Student: A phenylalanine lies beside a proline on a strand of our target, the endoribonuclease YbeY from Clostridia. What are the sequences of the target and the nanobody facing that ring?

The target: MEIFIENIQDKIEITDEILELMEKAIKMCLEHEKFEYPYEVSIILTDNEKIREINYEQRNIDKPTDVLSFPIVDMYDGVIKSSQGDFDLDEGRIILGDILISMEKAKEQSMEYGHSFERELIFLLTHGVFHLLGYDHDTPEREKKMFEKQEAILKSLNLERN

The starting nanobody: QVQLVESGGGLVQAGGSLRLSCAASGFIFDINLMAWYRQAPGKEREWVAAIGVVSGRTRYADSVKGRFTISRDNAKNTVYLQMNSLKPEDTAVYYCNVRKLGPSGRIVDYWGQGTQVTVSA

Structure prediction before any mutation:
Amino acid sequence: MEIFIENIQDKIEITDEILELMEKAIKMCLEHEKFEYPYEVSIILTDNEKIREINYEQRNIDKPTDVLSFPIVDMYDGVIKSSQGDFDLDEGRIILGDILISMEKAKEQSMEYGHSFERELIFLLTHGVFHLLGYDHDTPEREKKMFEKQEAILKSLNLERN
Amino acid sequence: QVQLVESGGGLVQAGGSLRLSCAASGFIFDINLMAWYRQAPGKEREWVAAIGVVSGRTRYADSVKGRFTISRDNAKNTVYLQMNSLKPEDTAVYYCNVRKLGPSGRIVDYWGQGTQVTVSA
């Protein structure tokens, strides 16, 4: 498995401890979903300006958002719906997709909600990962399921809400 | 509407070089992973190379590592495949690919019509 984290912003300092926490969180999401395939996922750490541009281009919404997900494998509620040809992009690894996180939005939201930056960052990251795995919050039932999965990961990392 | 148009294929002797181009339109090019695949007669389509979004991180199939180079020009919405030290086993139709959410909300592969590469011994 390969996890790629690329920092393209200079507003929020990125420490090795944060990078290790992000990698651990991603691995835990895939393990809890019993995802049995070798995988690759890319995380792009950006700022409000860049994510606003992308959000406008992708969704016609001209404002920053906290996280955007760009899945490559067709997934539904943790189940792969794509054919086998979709798996063989690099030595049999499944490229799940890309997750863009605004580090500025994560910081703003942590301050607004009164919890740690690490908690907010990992919450947004796990949100992005479960979206790549085909989870969504388009119904109350799906929203509850997705939220419960995210909170289980945060609890395992000692990042629960207070 | 997503469109991918490959060009640059042709006949070349073993040891030669070709540069393929793929012009893309109808989607946000800069934020999508772009890839090349190929299909030889009687064989299944196989992945050749991919290039990432912001970093331009490149990935290659083992059979082409060190000989092929994928690149992108975001200003021209174009992805390239520079193929050096070509071998007869590289003979195939080469397809440009993007995989993204389609109108139905499901992941959809989009393909060009392909460009033929023929490498003579």

Tutor: That ring is the target's Phe70, numbering each chain sequentially rather than by an antibody scheme. All structures and binding changes here come from a computational model, not from observation. Substitutions are always in the nanobody, and each design is compared with the parent sequence, the best so far.

Student: Leu33 in CDR1 and Arg99 in CDR3 both rest on the target's Ile72, and Arg99 forms a salt bridge with its Asp86. What do L33G and R99F do?

Tutor: The design is a poorer predicted binder, with no reliable pose. Losing the leucine's nonpolar bulk or the arginine's charge could each be responsible.

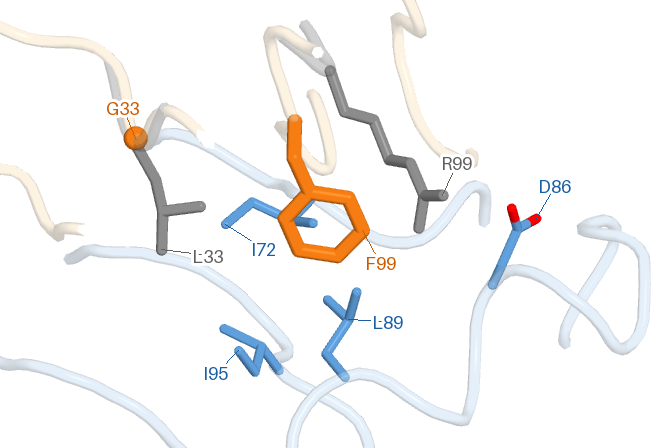
L33G and R99F on the parent's pose near target Ile72 and Asp86, with old side chains gray, new ones orange and target residues blue. Dashes in these pictures mark polar contacts in a single prediction; the text follows the consensus of the predictions, so the two can differ.

Student: Arg106 in CDR3 pairs with the target's Asp74. What about R106K?

Tutor: Predicted binding is about the same. Lysine keeps the charge but makes no lasting contact, suggesting that this salt bridge contributes little.

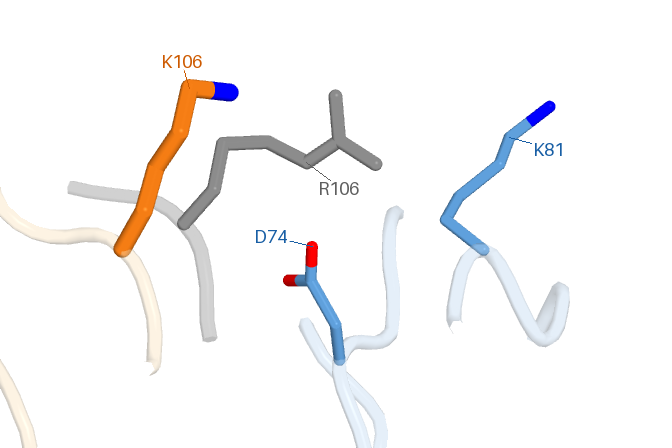
R106K near target Asp74 and Lys81.

Student: In CDR2, Arg57 lies against the target's Phe4 and pairs with its Glu40. How does R57F fare?

Tutor: Predicted binding is much weaker, and the model cannot place the nanobody with confidence. A phenyl ring might pack against Phe4, but it cannot pair with a carboxylate.

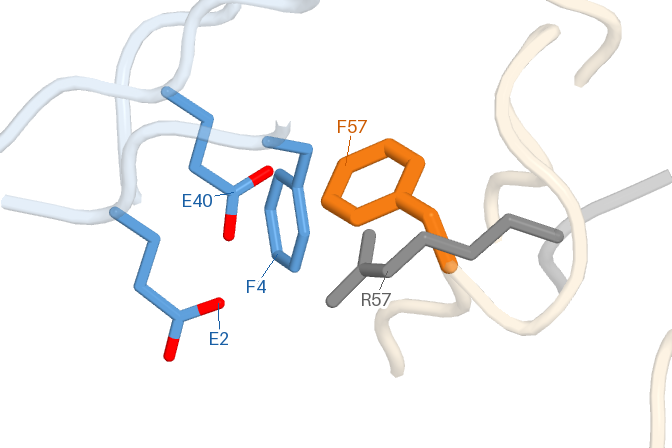
R57F near target Phe4 and Glu40.

Student: And R57I, at that same arginine?

Tutor: This is a poorer predicted binder, again without a dependable pose. Both nonpolar replacements suggest that the starting arrangement relies on arginine's charge or reach. The parent sequence stands.

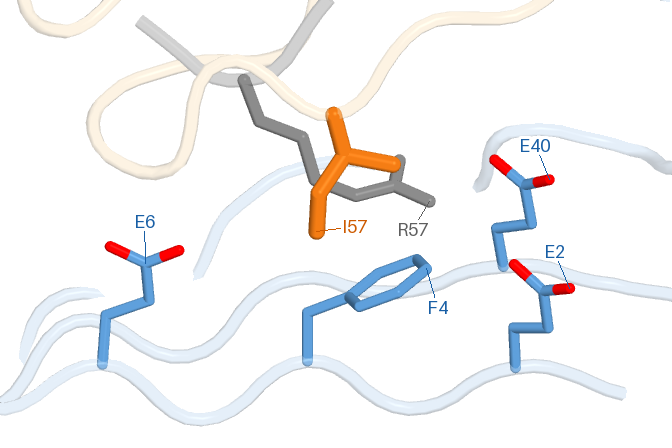
R57I near target Phe4, Glu6 and Glu40.

Student: Ile31 in CDR1 packs against the target's Ile54 and Phe70, while Ser55 in CDR2 has a backbone hydrogen bond with its Glu6. What follows from I31Q with S55K?

Tutor: Much weaker predicted binding, and no trustworthy pose. A polar amide may suit that greasy patch badly, or lysine may crowd CDR2; the pair doesn't tell us which.

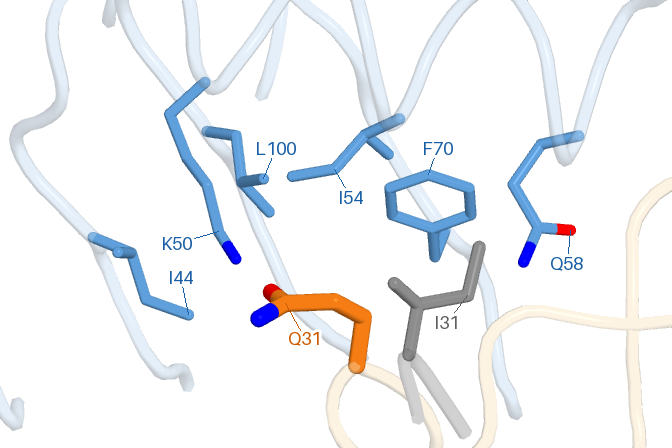
I31Q near target Ile54 and Phe70.

Student: Neither Phe29 nor Asn32 in CDR1 holds a steady contact with the target. What about F29S with N32S?

Tutor: This is a far better predicted binder and becomes the parent sequence. The pose shifts: Ser32 packs on the target's Phe70 and hydrogen-bonds to its Pro71 backbone, while Ser29 grazes its Gln58. The nanobody's Asp30 gains a backbone hydrogen bond with Gln58 and a salt bridge with the target's Arg59, though Ile28 and Ile31 lose their packing on the target's Glu57 and Ile54, respectively. Smaller side chains may let CDR1 settle closer, but neither substitution can be credited alone.

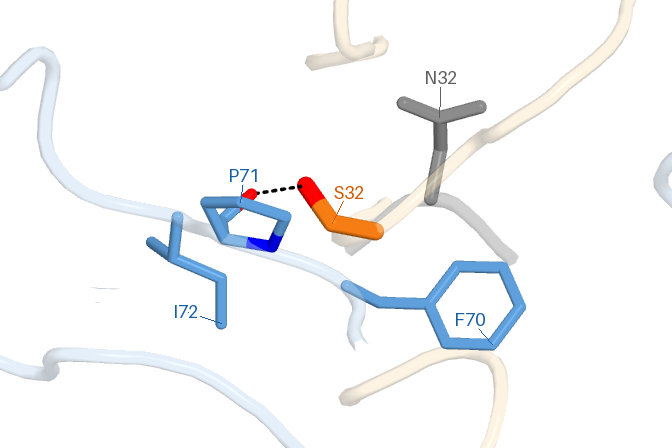
N32S near target Phe70 and Pro71, with the old binder laid onto the new pose.

Student: Ser29 only brushes the target's Gln58. What does S29H do?

Tutor: It leaves predicted binding essentially unchanged. Histidine packs against Gln58, but that contact seems to add little, so serine stays.

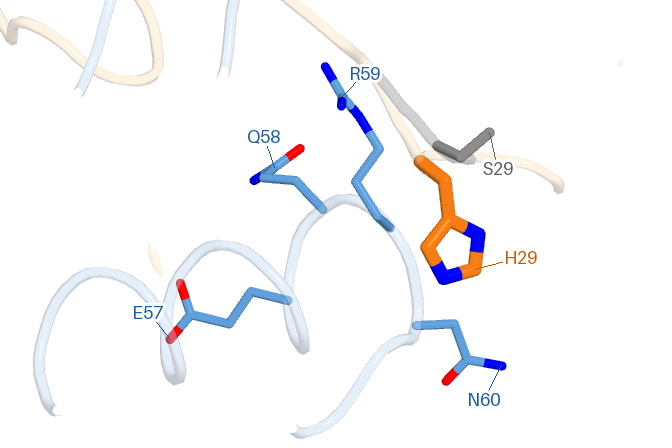
S29H near target Gln58 and Asn60.

Student: Arg106 now lies along the target's Asp74 and Lys81, still paired with Asp74. How about R106W?

Tutor: Predicted binding is weaker. Tryptophan touches both residues and the target's Tyr76 as well, but loses the salt bridge. Perhaps a bulky ring is ill suited to these charged neighbors.

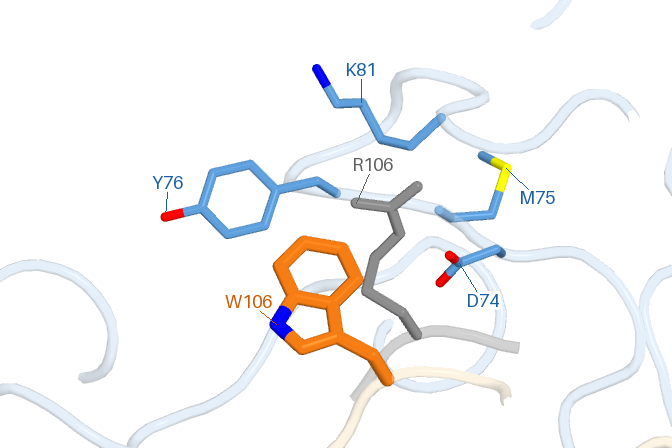
R106W near target Asp74, Tyr76 and Lys81.

Student: And R106N, in place of the same contacts?

Tutor: There is no appreciable change in predicted binding. Asparagine scarcely reaches Asp74, and the nanobody's Val54 loses contact with the target's Asp98. Since a neutral residue is tolerated, lost charge alone probably doesn't explain the tryptophan result. Arginine stays.

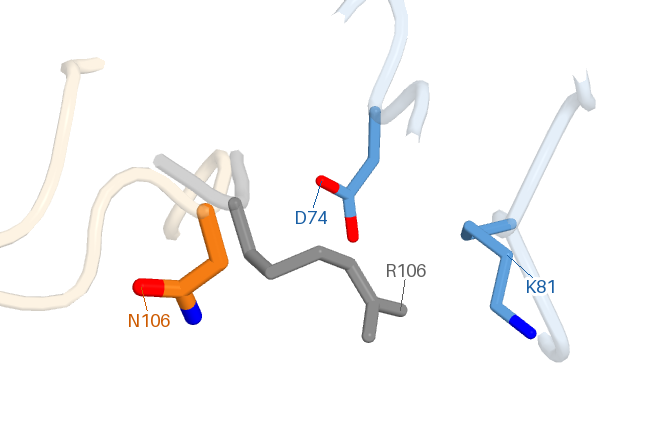
R106N near target Asp74 and Lys81.

Student: Ser32 meets the target's Phe70 and Pro71, and Val54 in CDR2 packs against its Phe70, Asp98 and Leu100. What happens with S32L and V54K?

Tutor: The design is a much poorer predicted binder. It adopts a different pose, where neither new residue keeps a steady contact. Leucine lacks serine's hydroxyl and lysine brings charge to a largely nonpolar patch, so either could disrupt the fit around Phe70.

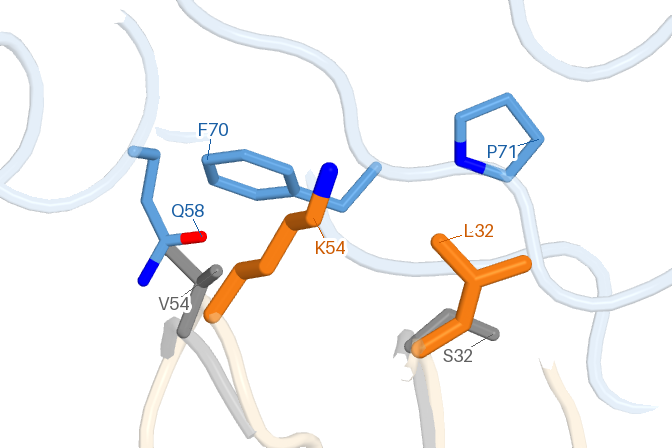
S32L and V54K with target Gln58, Phe70 and Pro71, the old binder laid onto the new pose.

Student: Back at Arg106, against the target's Asp74 and Lys81, what does R106Y give?

Tutor: Weaker predicted binding. Tyrosine touches only Asp74. Elsewhere, the nanobody's Trp47 gains the target's Asp90, and Val54 loses its Asp98 contact. Together with tryptophan, this suggests that large aromatics fit poorly here, though the contacts don't show why.

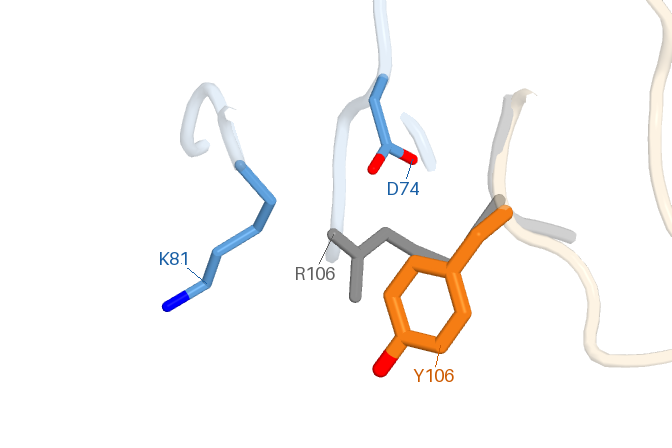
R106Y near target Asp74 and Lys81.

Student: What about S29Y with S32K, where Ser29 skims the target's Gln58 and Ser32 engages its Phe70 and Pro71?

Tutor: That makes a poorer predicted binder. Tyr29 rests on the target's Asn60, and Lys32 on its Phe70 and Ile72, without the hydrogen bond to Pro71. Asp30 stops packing on the target's Arg59, and Ser55 loses its hydrogen bonds to the target's Asp98. A long residue at 32 may push the loops out of place, though tyrosine could contribute.

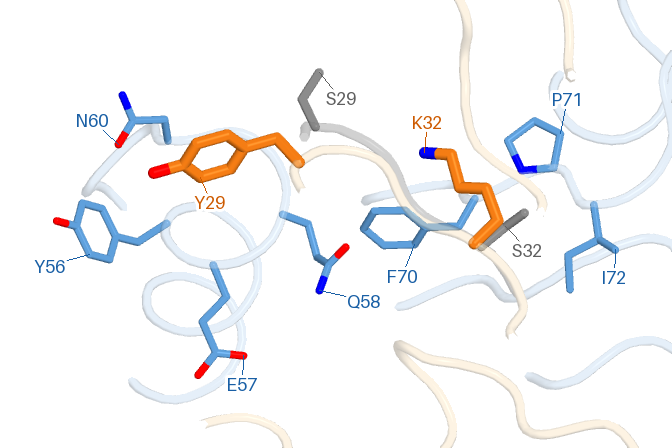
S29Y and S32K near target Asn60, Phe70 and Ile72.

Student: Asp30 bonds to the target's Gln58 backbone and pairs with its Arg59, while Arg106 pairs with its Asp74. How do D30Q and R106Y fare together?

Tutor: Predicted binding is weaker. Gln30 keeps the backbone bond but loses Arg59, and Tyr106 again touches only Asp74. R106Y is unfavorable by itself, so the cost of D30Q remains unclear.

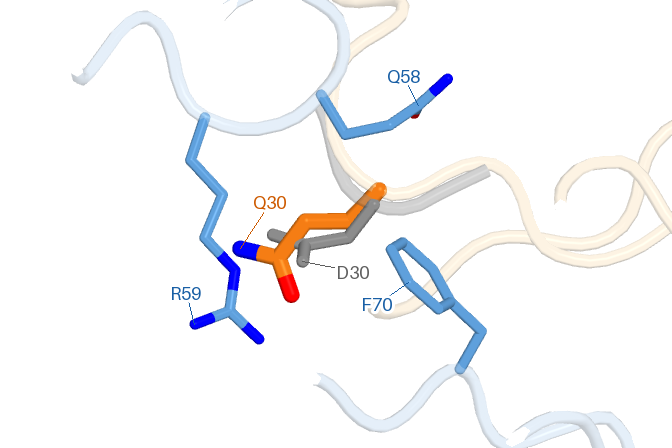
D30Q near target Gln58 and Arg59.

Student: Gly52 in CDR2 sits just within reach of the target's Asp98. What does G52A do?

Tutor: It gives a better predicted binder, which becomes the parent sequence. Alanine only lightly touches the target's Ile72 and Asp98. However, the nanobody's Leu33 and Trp47 now pack on the target's Phe87, and Arg99 gains a salt bridge with its Asp88. The methyl group may fill a small gap or stiffen the backbone, helping the neighbors settle.

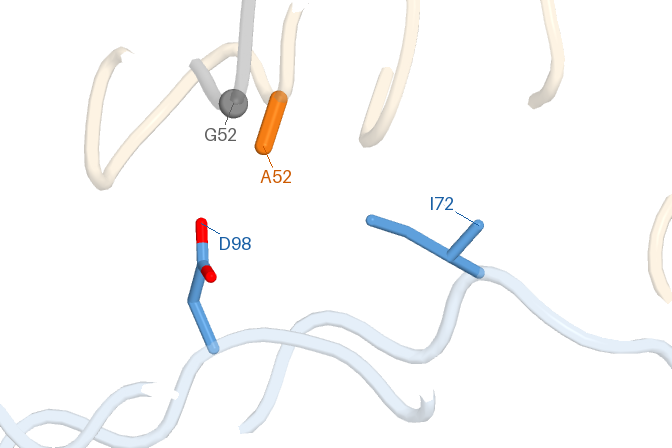
G52A near target Ile72 and Asp98.

Student: In CDR2, Ala50 touches the target's Phe87, and Arg57 now packs only on its Phe4. What about A50W with R57F?

Tutor: The result is a poorer predicted binder. Trp50 contacts the target's Phe87 and Ile95, and Phe57 its Phe4 and Ser42. But the nanobody's Arg59 loses Ile95, and Arg99 its salt bridge to Asp88. Tryptophan may crowd them out, although R57F was already unfavorable in the starting design.

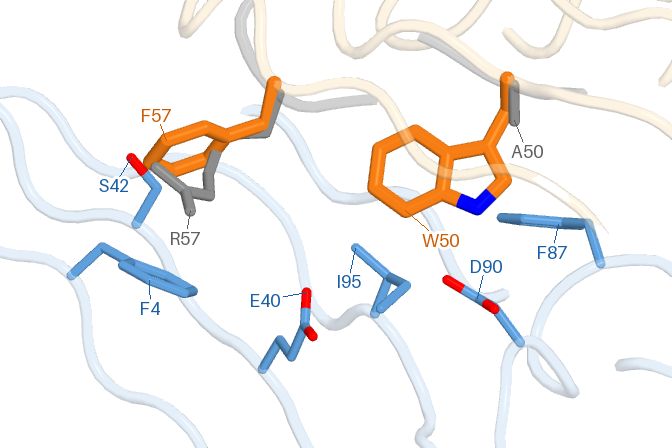
A50W and R57F near target Phe4, Ser42, Phe87 and Ile95.

Student: Ile107 in CDR3 packs on the target's Pro71 and Asp74, with a backbone hydrogen bond to the latter. What does I107R change?

Tutor: Predicted binding hardly moves, although the pose does. Arginine keeps the Asp74 bond, hydrogen-bonds to the target's Ile72 backbone and pairs with its Asp86. Meanwhile, Leu33 and Trp47 leave Phe87, and Arg99 leaves Asp88. Gains and losses seem to cancel, and isoleucine stays.

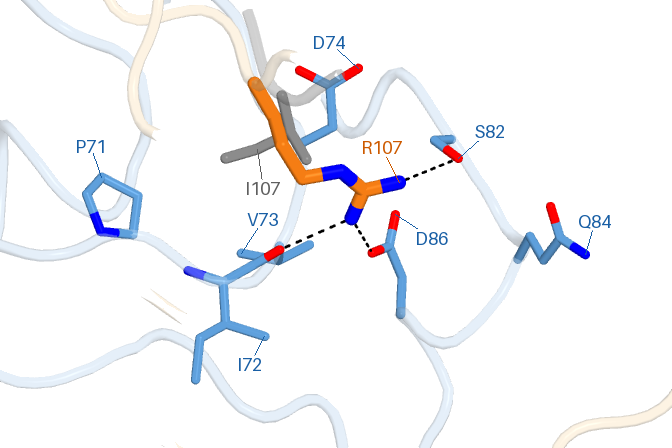
I107R near target Ile72, Asp74 and Asp86.

Student: And V54I, where valine rests on the target's Phe70, Asp98 and Leu100?

Tutor: It is about as good a predicted binder as the parent sequence. Isoleucine keeps those contacts and reaches the target's Gln58. The patch apparently accepts either branched, nonpolar residue, so valine stays.

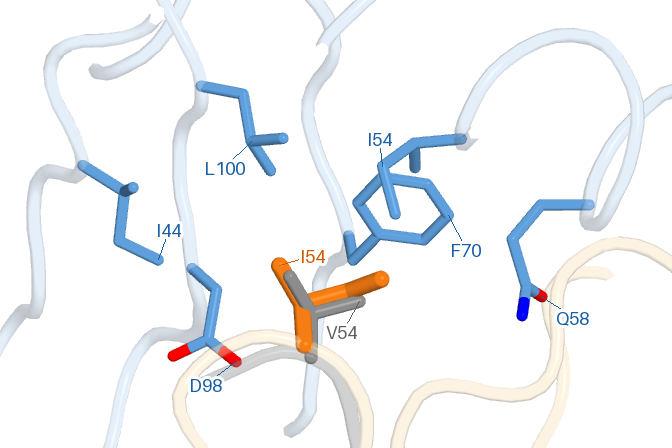
V54I near target Gln58, Phe70, Asp98 and Leu100.

Student: Which design is best overall?

Tutor: The one carrying F29S, N32S and G52A, a far better predicted binder than the start, with a confidently modelled interface.

Its sequence: QVQLVESGGGLVQAGGSLRLSCAASGFISDISLMAWYRQAPGKEREWVAAIAVVSGRTRYADSVKGRFTISRDNAKNTVYLQMNSLKPEDTAVYYCNVRKLGPSGRIVDYWGQGTQVTVSA

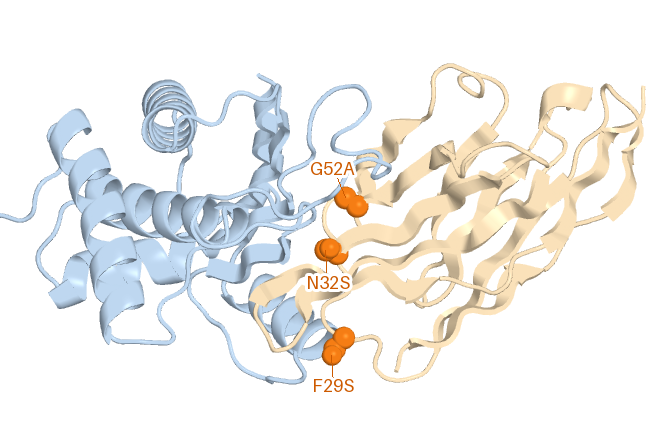
The final complex, with the target pale blue, the binder pale orange and side chains that differ from the start as orange spheres.

Student: So what does this target want from a binder?

Tutor: The predictions favor a close fit around its Phe70, Pro71 and Ile72: a small hydrogen-bonding residue at nanobody position 32, valine or isoleucine at 54, and alanine rather than glycine at 52. The nanobody's Leu33, Trp47 and Ala50 provide nonpolar packing for the target's Phe87.

Around these, the best model pairs the nanobody's Asp30, Arg59 and Arg99 with, respectively, the target's Arg59, Glu40, and Asp86 plus Asp88, though no design isolates those salt bridges. Positions 29 and 107 allow some variety, as does 106 among polar residues.

The predictions argue against large aromatics at 106 and nonpolar replacements for Arg57. Less certainly, since they appear only in paired substitutions, they disfavor bulk at 32 or 50, lysine at 54, and giving up Leu33 or Arg99.